Q: The target is a peptidase from an Actinomycetes bacterium, and the binder is an antibody Fv.

Target sequence: MVLHISAQFVAEIWDEAEAAHPDEACGVIAGAIGTDSPTRHIPMVNAAHSPTFYEFESGDLLRLYREFDDRDEEPVVIYHSHTSTEAHPSRTDIAYASEPGAHYVLVSTREEIASRSEFRSFRIIDGVVTEEEVVIT

Starting design: VH: EVQLVESGGGLVQPGGSLRLSCAASGFTFDLLMMNWVRQAPGKGLEWVSWIRGDGELTYYADSVKGRFTISRDNAKNSLSLQMNSLRDEDTAVYYCARVKFFILRLYIDVWGQGTTVTVSS VL: DIQMTQSPSSVSASVGDRVTITCRASQGISRIVAWYQQKPGKAPKFLIYAASRLLSGVPSRFSGSGSGTDFTLTISSLQPEDFATYYCLQALEDPRTFGGGTKVEIK

Predicted starting complex, target first:
């Protein structure tokens, strides 16, 4: 299992996570259906207003689905940030996951002036978490 | 195996009270939003209420707001619905329901078997 | 609140028939629709999310389509176990709202 993701998208996710700190950032990277290829970054507002849970606002979600229809896309990467714990799916993240085909990307802003070293990708299938390699292109 | 088992239904007079319970097993109950959905005899499904996994946020349908209180005891894996000032139109089968994310939105994915509330003079 | 109008309210069909059930939302909800199957005396069973995505274990004779306001559930070749009531649900906003149901009965 491998996630291939551009350096630009990696940088954008980190920028969002740092700007949102101490709140969790979240978003999606879309790609053409069936390609497993992240090609379009869609930052999202965390409607839950919580450092430990995220949910997309309904207006943002409507726009997202409309764009998926218009472009024949699907979510390839579903990402969020942690602000005080490691970049690994929490018990809550695992309990809510039900997209086995998606790459669940986590970053963590818990370290002071760290090198942006906690960028990790996972598959979550029936509650089982498997970490995968990230190849930056 | 995920299971949701409701109890506490029965016959009650208008203006009366009942407390429904839902016992959850087979999943990490304390993390997931839980719902109550009801179905009047011969009618369709009506969403009633939800409560966030931590119990800190709740939401109610207008038809029950102020009369019903959803709560959870995460140590006991139990969801409750306290129903006060019951009316004839509250007669229904009450279902406990779990949600999960599917393509970035929460859907009800598992239902209990239901418990019957009858409000009758 | 978003209203979901489901039709027909009932349909009589034979084993092997193609059955089509429709659901209409009072405002645009994209594909944010689920379908549920309910047999008498039983809890609803989750069949389809996002208008067209089948849950694991759901027979391929079930399909869903639609976006915006108009949605369809199709059973391509009705089987004995498919006689039930079917409900759509909009999952875009609270309160989540169900269609009125379509009862599929044996002819």
């Amino acid at each position: 299992m491998v996630l291939h993701i551009s350096a630009q998208f990696v940088a954008e996710i980190w920028d969002e996570a740092e700007a949102a700190h101490p709140d969790e950032a979240c978003g999606v990277i879309a790609g053409a259906i069936g390609t497993d290829s992240p090609t379009r970054h869609i930052p999202m507002v965390n409607a839950a207003h919580s450092p430990t849970f995220y949910e997309f606002e309904s207006g943002d979600l409507l726009r997202l689905y409309r764009e998926f229809d218009d472009r024949d896309e699907e979510p390839v990467v579903i990402y969020h940030s942690h602000t005080s714990t490691e970049a690994h799916p929490s018990r809550t993240d695992i309990a809510y996951a039900s997209e086995p085909g998606a790459h669940y990307v986590l970053v963590s802003t818990r370290e002071e002036i760290a090198s942006r070293s906690e960028f990790r990708s996972f598959r979550i299938i029936d509650g089982v978490v498997t970490e995968e390699e990230v190849v930056i292109t | 195996e995920v299971q949701l088992v409701e109890s506490g239904g029965g016959l009650v007079q208008p203006g009366g009270s009942l407390r429904l319970s839902c016992a959850a097993s087979g999943f990490t109950f304390d993390l997931l939003m839980m719902n109550w959905v009801r179905q009047a005899p011969g009618k369709g499904l009506e969403w009633v209420s939800w409560i966030r996994g931590d119990g800190e946020l709740t939401y109610y349908a207008d038809s029950v707001k102020g009369r019903f209180t959803i709560s959870r005891d995460n140590a006991k894996n139990s969801l409750s619905l306290q129903m006060n000032s019951l009316r004839d139109e509250d007669t229904a089968v009450y279902y406990c329901a779990r949600v999960k994310f599917f393509i970035l939105r929460l859907y009800i994915d598992v239902w209990g078997q239901g418990t019957t509330v009858t409000v009758s003079s | 609140d978003i209203q979901m109008t489901q039709s027909p309210s009932s349909v009589s069909a034979s084993v092997g028939d193609r059955v089509t059930i429709t659901c209409r939302a009072s405002q645009g909800i994209s594909r944010i629709v689920a379908w549920y199957q309910q047999k008498p005396g039983k809890a609803p069973k989750f069949l389809i999310y996002a208008a067209s995505r089948l849950l694991s274990g759901v027979p391929s004779r079930f399909s869903g389509s639609g976006s915006g306001t108009d949605f369809t559930l199709t059973i391509s070749s009705l089987q004995p176990e498919d006689f039930a009531t079917y409900y759509c649900l909009q999952a875009l906003e609270d309160p989540r709202t169900f269609g009125g149901g379509t009862k599929v009965e044996i002819k």

What is the site like?

A: It combines a hydrophobic helical face, including Leu61, Leu62 and Tyr65, with a helix and loop running from Arg91 through Tyr96 to Glu99. Antibody residues are marked HC (heavy chain) or LC (light chain); unmarked ones are the target's. Numbering is sequential along each chain. Structures and outcomes alike come from computation, not from an assay.

Q: What comes of HC Leu32→Val/Phe102→Glu with LC Arg53→Asn/Leu92→Asn?

A: A predicted loss, so the start remains the running best. Originally, HC Leu32 rests on Ala95 and Tyr96, HC Phe102 on Ser98, and LC Leu92 on Ser58 and Leu62, while LC Arg53 pairs with Glu74. The mutant cannot be placed reliably, leaving its contacts and the cause uncertain.

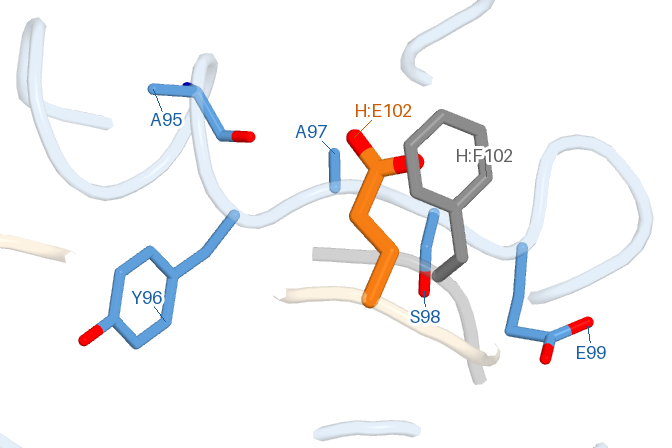
HC Phe102→Glu near Tyr96, Ser98 and Glu99, with the old side chain gray, the new one orange and target residues blue. These views use one predicted model apiece and draw its polar contacts as dashes; only those that persist from model to model count as bonds in the text.

Q: How about HC Leu31→Asp?

A: Predicted binding is about level, and the start stays. In CDR-H1, leucine lies against Arg91, Thr92 and Ala95 and bonds to Tyr96 through its backbone. Aspartate gives up Ala95 and Tyr96 for a salt bridge with Arg91 and hydrogen bonds to Thr92, apparently an even trade.

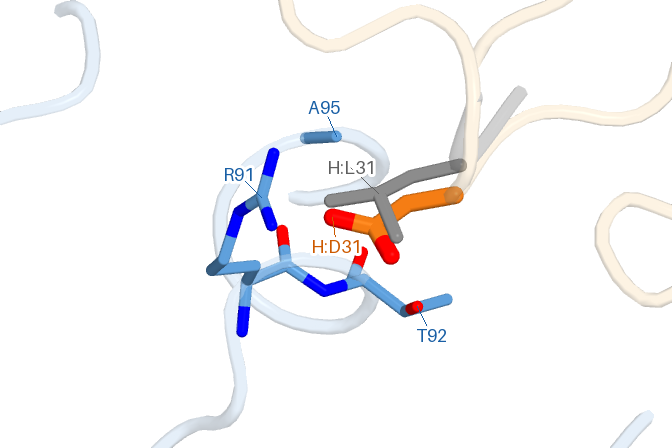
HC Leu31→Asp beside Arg91, Thr92 and Ala95.

Q: And HC Phe101→Met/Ile103→Phe, in CDR-H3?

A: This is predicted to improve binding and becomes the running best. HC Met101 lets go of Phe53 but retains the backbone hydrogen bonds to Tyr96 and Ser98. HC Phe103 preserves isoleucine's contacts with Tyr65, Pro75 and Glu99 and also reaches Phe68. A larger ring plausibly fills that hydrophobic patch better, though neither mutation can be credited alone.

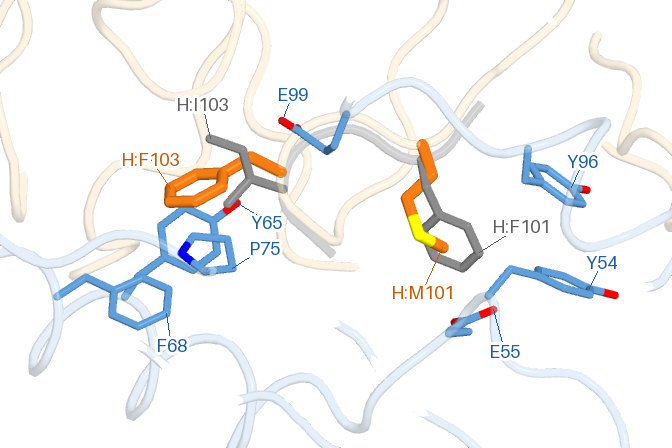
HC Phe101→Met/Ile103→Phe with Tyr65, Phe68, Pro75 and Tyr96.

Q: What does LC Ser30→Phe do?

A: It is predicted to impair binding and is dropped. The CDR-L1 serine only grazes the helix, whereas phenylalanine presses on Leu62 and Arg66. However, HC Arg105 and LC Ile32 both lose Leu61, and LC Leu92 loses a hydrogen bond to Ser58. The bulk may push its neighbours out of position.

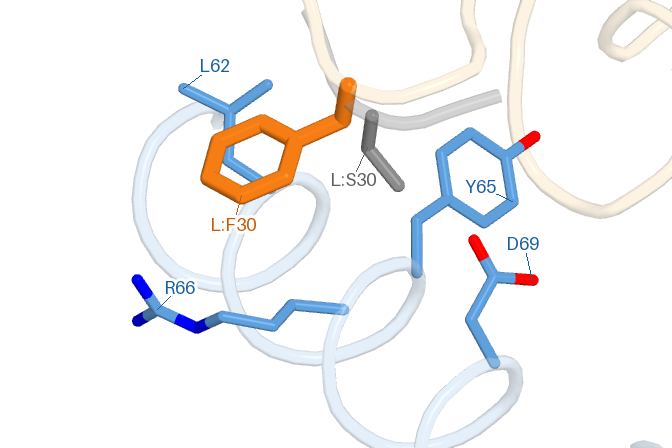
LC Ser30→Phe beside Leu62, Tyr65 and Arg66.

Q: What about HC Met101→Gly?

A: A predicted gain, carried forward. Glycine surrenders methionine's packing on Tyr96 and the backbone bonds to Tyr96 and Ser98. Meanwhile, the backbone of HC Leu104 finds Ser98 and Glu99, and that of HC Leu31 bonds to Tyr96. Glycine's flexibility may let the loop settle differently.

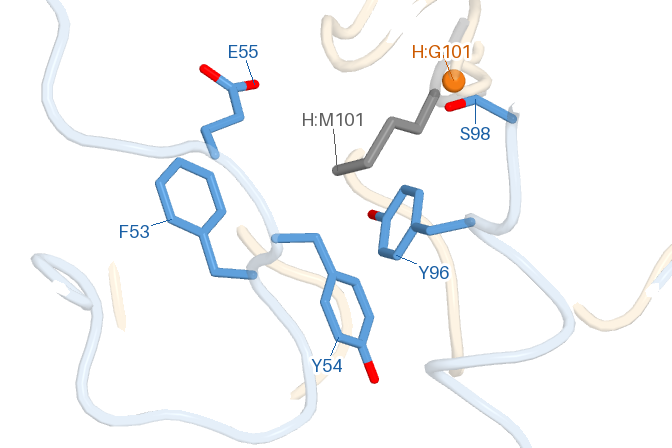
HC Met101→Gly with Phe53, Tyr96 and Ser98.

Q: How does HC Leu31→Val with LC Arg31→Lys fare?

A: The pair brings a predicted gain and is the new running best. HC Val31 still meets Arg91 and Thr92 but releases Ala95 and Tyr96. LC Lys31, like arginine, leans on Tyr65 and pairs with Asp69. Elsewhere, HC Arg105 loses its salt bridge to Glu55. These contacts do not explain the improvement.

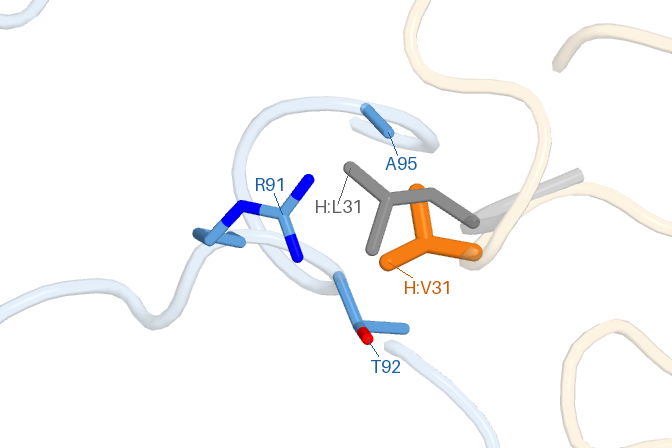
HC Leu31→Val beside Arg91, Thr92 and Ala95.

Q: And HC Leu32→Ile?

A: The prediction hardly moves, so leucine stays. Both isomers cover Ala95 and Tyr96, suggesting that either hydrophobic shape serves here, although HC Lys100 loses its hydrogen bond to the Ala95 backbone.

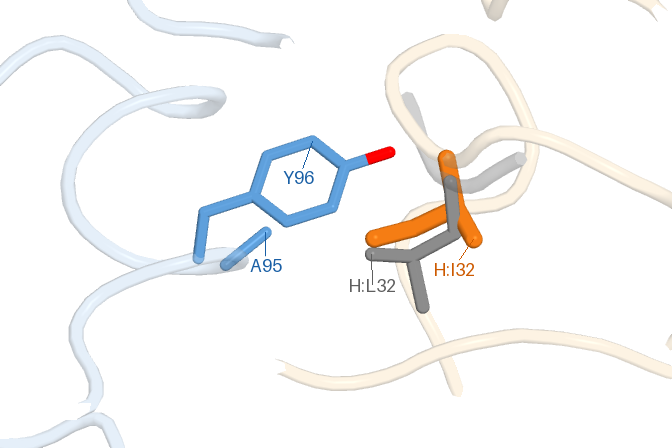
HC Leu32→Ile next to Ala95 and Tyr96.

Q: What follows from HC Val99→Met/Gly101→Leu with LC Ser30→Asn/Glu93→Lys?

A: A predicted loss, and none is kept. HC Met99 and LC Lys93 remain at the fringe, like their predecessors. HC Leu101 now engages Tyr96 and Ser98, and LC Asn30 meets Tyr65. But HC Val31 leaves Arg91, and HC Leu104 loses its backbone bonds to Ser98 and Glu99. The blame cannot be assigned to one mutation.

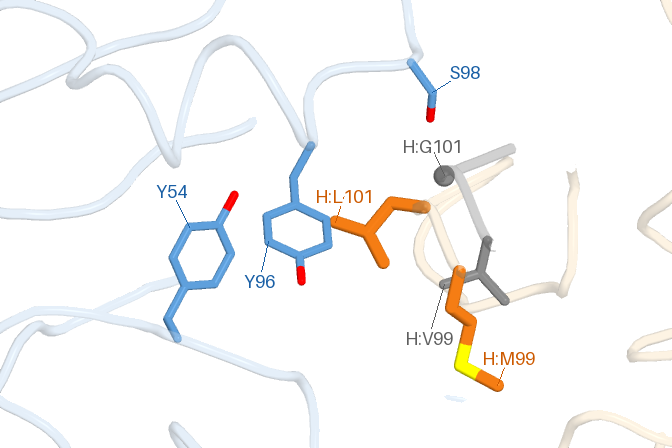
HC Val99→Met/Gly101→Leu with Tyr54, Tyr96 and Ser98.

Q: How about HC Val31→Ala with LC Ile32→Leu?

A: Together they are predicted to impair binding, so the running best stands. Alanine retains Arg91 and Thr92, adding a backbone bond to the latter, and LC Leu32 retains Leu61 and Tyr65. The cost may be indirect, since CDR-H3 loses hydrogen bonds from HC Lys100 to Ala95 and from HC Leu104 to Glu99.

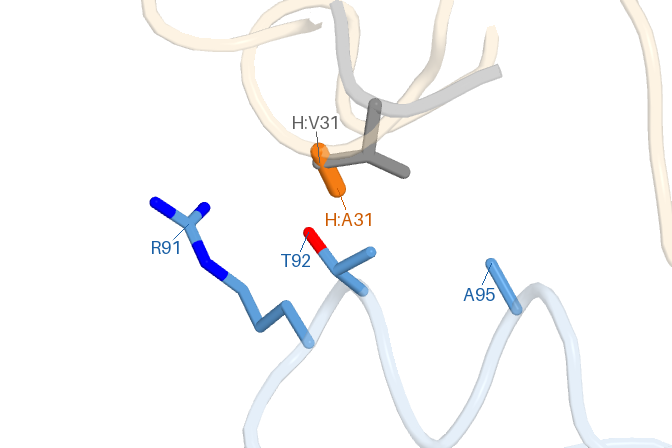
HC Val31→Ala beside Arg91, Thr92 and Ala95.

Q: What of HC Met33→Arg/Gly101→Met/Arg105→Val with LC Tyr49→Lys?

A: This design is predicted to improve binding, and all four carry forward. HC Val105 touches Tyr65 as well as the Leu61 that arginine reached, and a compact nonpolar group plausibly suits that face. HC Met101 recovers its Tyr96 packing and backbone bonds to Tyr96 and Ser98, while HC Leu104 gives up its bonds to Ser98 and Glu99.

HC Arg33 keeps methionine's backbone bond to Tyr96, and framework residue LC Lys49 just brushes Ser98, where tyrosine had no lasting contact. HC Asp54 also gains Phe53. The credit cannot be divided: glycine beat methionine at HC 101 earlier, so methionine may depend on its new neighbours or simply be carried by them.

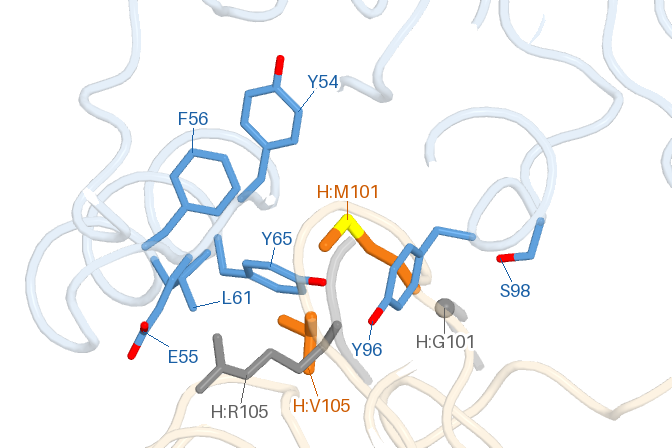
HC Gly101→Met/Arg105→Val with Leu61, Tyr65, Tyr96 and Ser98.

Q: And HC Val31→Leu/Arg52→Glu/Leu57→Ile with LC Ile29→Met?

A: The predicted loss is large, and the design is set aside. HC Leu31 swaps Thr92 and Tyr96 for Arg91 and Ala95, while HC Ile57 and LC Met29 stay peripheral. In CDR-H2, HC Glu52 lacks arginine's contact with Phe53, and HC Asp54 loses that ring too. Reversing a charge in the neighbourhood of acidic Glu55 could be costly, but that mutation is not isolated.

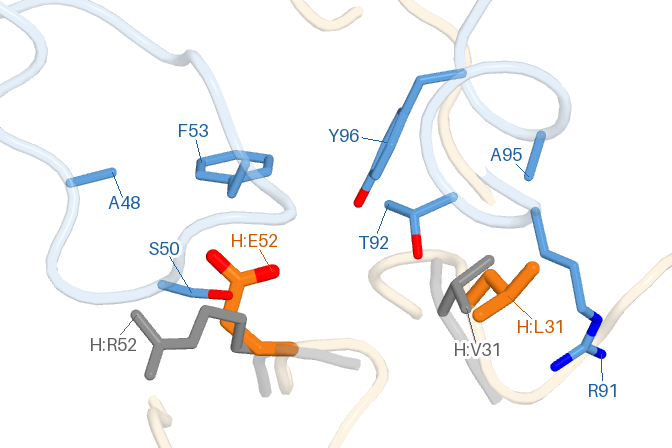
HC Val31→Leu/Arg52→Glu with Phe53, Arg91, Thr92 and Tyr96.

Q: What does HC Arg33→Leu/Val105→Tyr do?

A: It is predicted to impair binding severely, so neither is kept. HC Leu33 preserves the backbone bond to Tyr96. HC Tyr105 holds Leu61 and Tyr65, as valine does, and adds a hydrogen bond to the Leu62 backbone. Yet HC Phe103 loses Leu64, HC Asp54 loses Phe53, and LC Glu93 loses its bond to Ser58. The ring may crowd the interface, the arginine may be missed, or both.

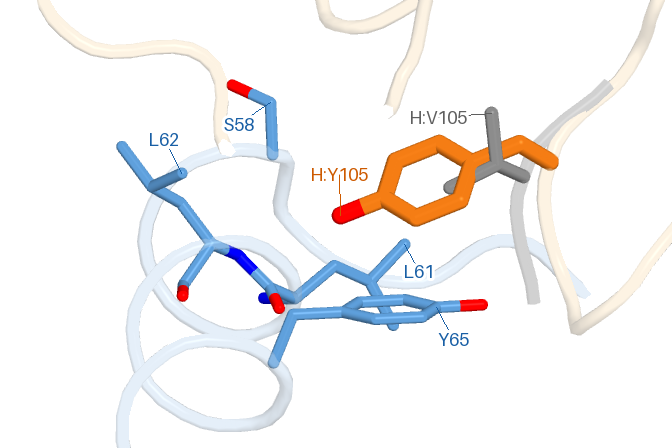
HC Val105→Tyr beside Ser58, Leu61, Leu62 and Tyr65.

Q: How does HC Lys100→Tyr fare?

A: Predicted binding is essentially unchanged, and lysine stays. Lysine bonds to the Ala95 backbone and lies along Tyr96, whereas tyrosine rests on Ser98. HC Met101 loses its backbone pairing with Tyr96, among other losses, but new packing by HC Val99 on Tyr96 and LC Lys31 on Tyr65 may compensate.

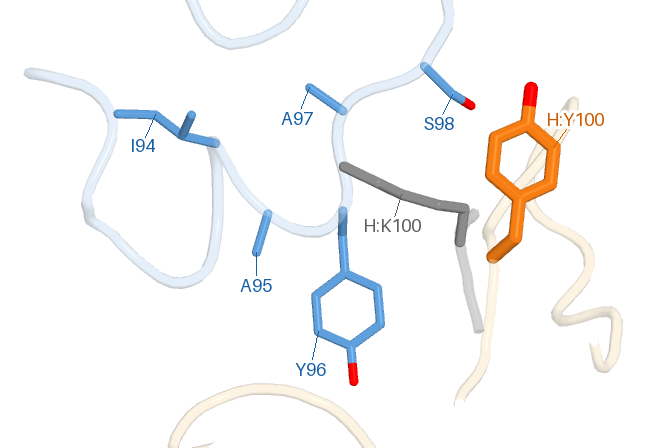
HC Lys100→Tyr near Ala95, Tyr96 and Ser98.

Q: What about HC Phe102→Tyr/Phe103→Tyr?

A: No clear change is predicted, so both phenylalanines remain. HC Tyr102 stays on Glu99 and adds a backbone bond to Tyr65. HC Tyr103 keeps Pro75 and its backbone bonds but exchanges packing against Leu64, Tyr65 and Phe68 for Glu99. The more polar rings seem tolerated as a pair.

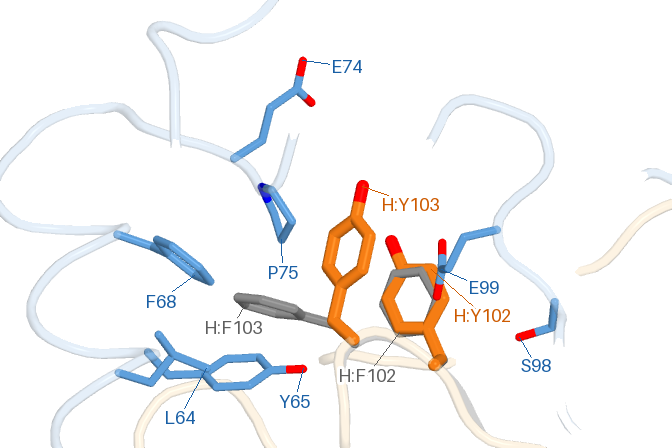
HC Phe102→Tyr/Phe103→Tyr with Tyr65, Phe68, Pro75 and Glu99.

Q: And HC Arg33→Leu/Arg52→Tyr?

A: A predicted loss leaves the running best in place. HC Tyr52 keeps arginine's contact with Phe53, reaches Ala48 and hydrogen-bonds to Glu55, and HC Leu33 keeps the backbone bond to Tyr96. However, HC Val31 and HC Met101 lose their bonds to Tyr96, and HC Asp54 leaves Phe53, which may outweigh the additions.

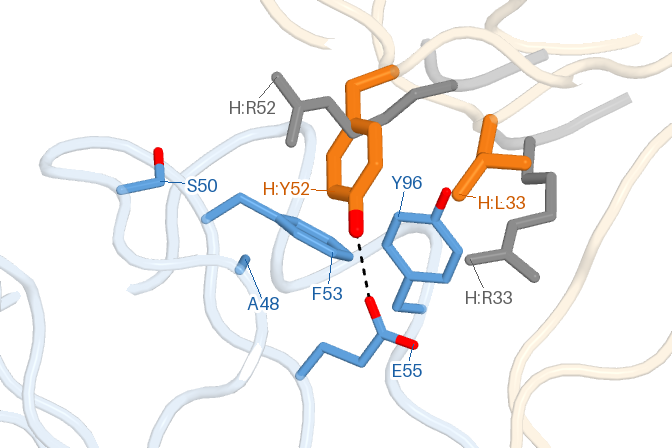
HC Arg33→Leu/Arg52→Tyr with Ala48, Phe53, Glu55 and Tyr96.

Q: What comes of HC Arg33→Tyr/Val105→Leu?

A: It is predicted to impair binding and is not adopted. HC Tyr33 keeps the backbone bond to Tyr96, adding packing there and a hydrogen bond to Glu55. HC Leu105 matches valine on Leu61 and Tyr65. The contacts offer no explanation. Every design replacing HC Arg33 fares worse, hinting that its charge helps, though each carries another mutation.

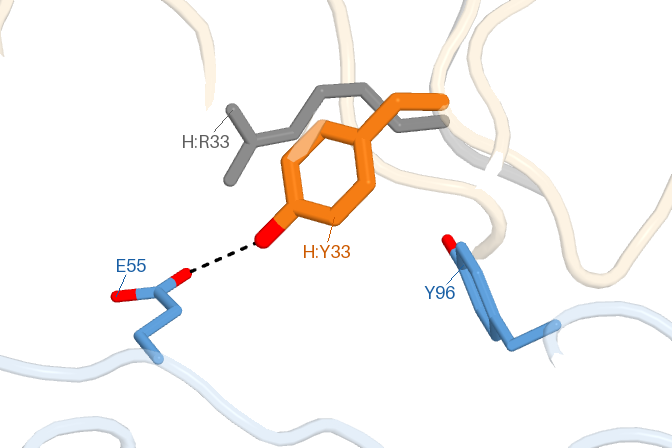
HC Arg33→Tyr beside Glu55 and Tyr96.

Q: How about HC Met101→Phe?

A: That gives a predicted loss, so methionine stays. Phenylalanine still touches Tyr96 and bonds to Ser98, but the backbone pairing with Tyr96 disappears. HC Arg52 and HC Asp54 lose Phe53, and HC Phe103 loses Leu64. The starting design manages that pairing with phenylalanine, so the rigid ring may fit poorly with these particular neighbours.

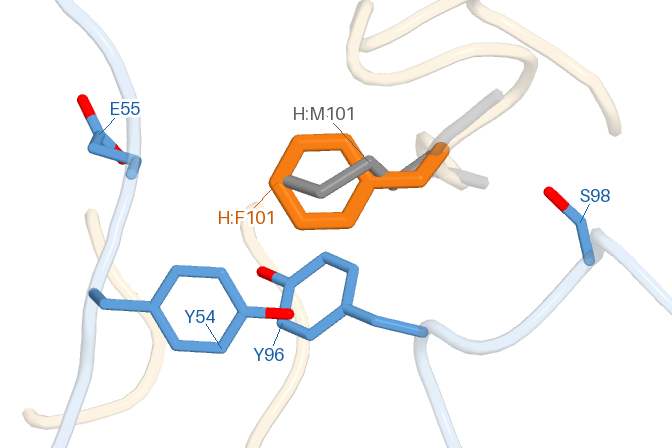
HC Met101→Phe with Tyr54, Glu55, Tyr96 and Ser98.

Q: Which design is best overall?

A: The one carrying HC Leu31→Val/Met33→Arg/Phe101→Met/Ile103→Phe/Arg105→Val and LC Arg31→Lys/Tyr49→Lys. It shows a large predicted gain over the start, with a confidently modelled interface.

Final design: VH: EVQLVESGGGLVQPGGSLRLSCAASGFTFDVLRMNWVRQAPGKGLEWVSWIRGDGELTYYADSVKGRFTISRDNAKNSLSLQMNSLRDEDTAVYYCARVKMFFLVLYIDVWGQGTTVTVSS VL: DIQMTQSPSSVSASVGDRVTITCRASQGISKIVAWYQQKPGKAPKFLIKAASRLLSGVPSRFSGSGSGTDFTLTISSLQPEDFATYYCLQALEDPRTFGGGTKVEIK

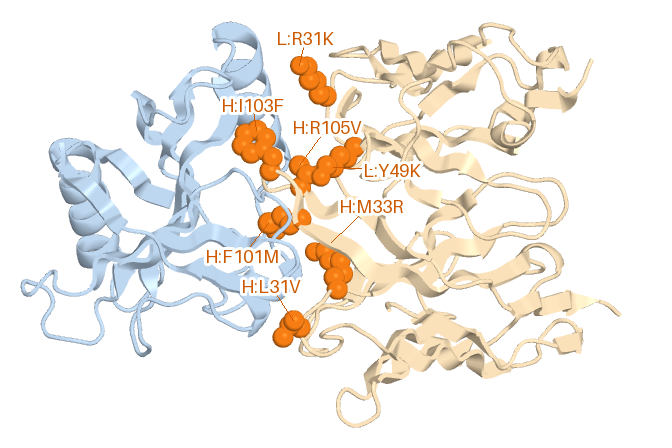
The whole final complex, with the target pale blue, the binder pale orange and side chains that differ from the start as orange spheres.

Q: So what does this target want from a binder?

A: The predictions favor a largely hydrophobic CDR-H3: an aromatic ring at HC 103 by Tyr65, Phe68 and Pro75, leucine at HC 104 against Phe56, and compact valine at HC 105 on Leu61 and Tyr65. LC Ile32 and LC Leu92 extend that nonpolar cover.

Around Tyr96, they favor aliphatic packing from HC 32 and HC 106, with backbone hydrogen bonds from HC 31, HC 33 and HC 101. At HC 101, methionine or glycine serves, depending on the neighbours. The best design also pairs HC Asp30 with Arg91 and LC Lys31 with Asp69, and has arginines at HC 33 and HC 52, although support for those arginines, as for HC Phe103 and HC Val105, comes only from combined mutations.

The predictions argue against phenylalanine at LC 30 or HC 101, and most strongly against the combinations containing HC Glu52 or HC Tyr105. Avoid adding a local contact at the expense of the surrounding packing and backbone bonds.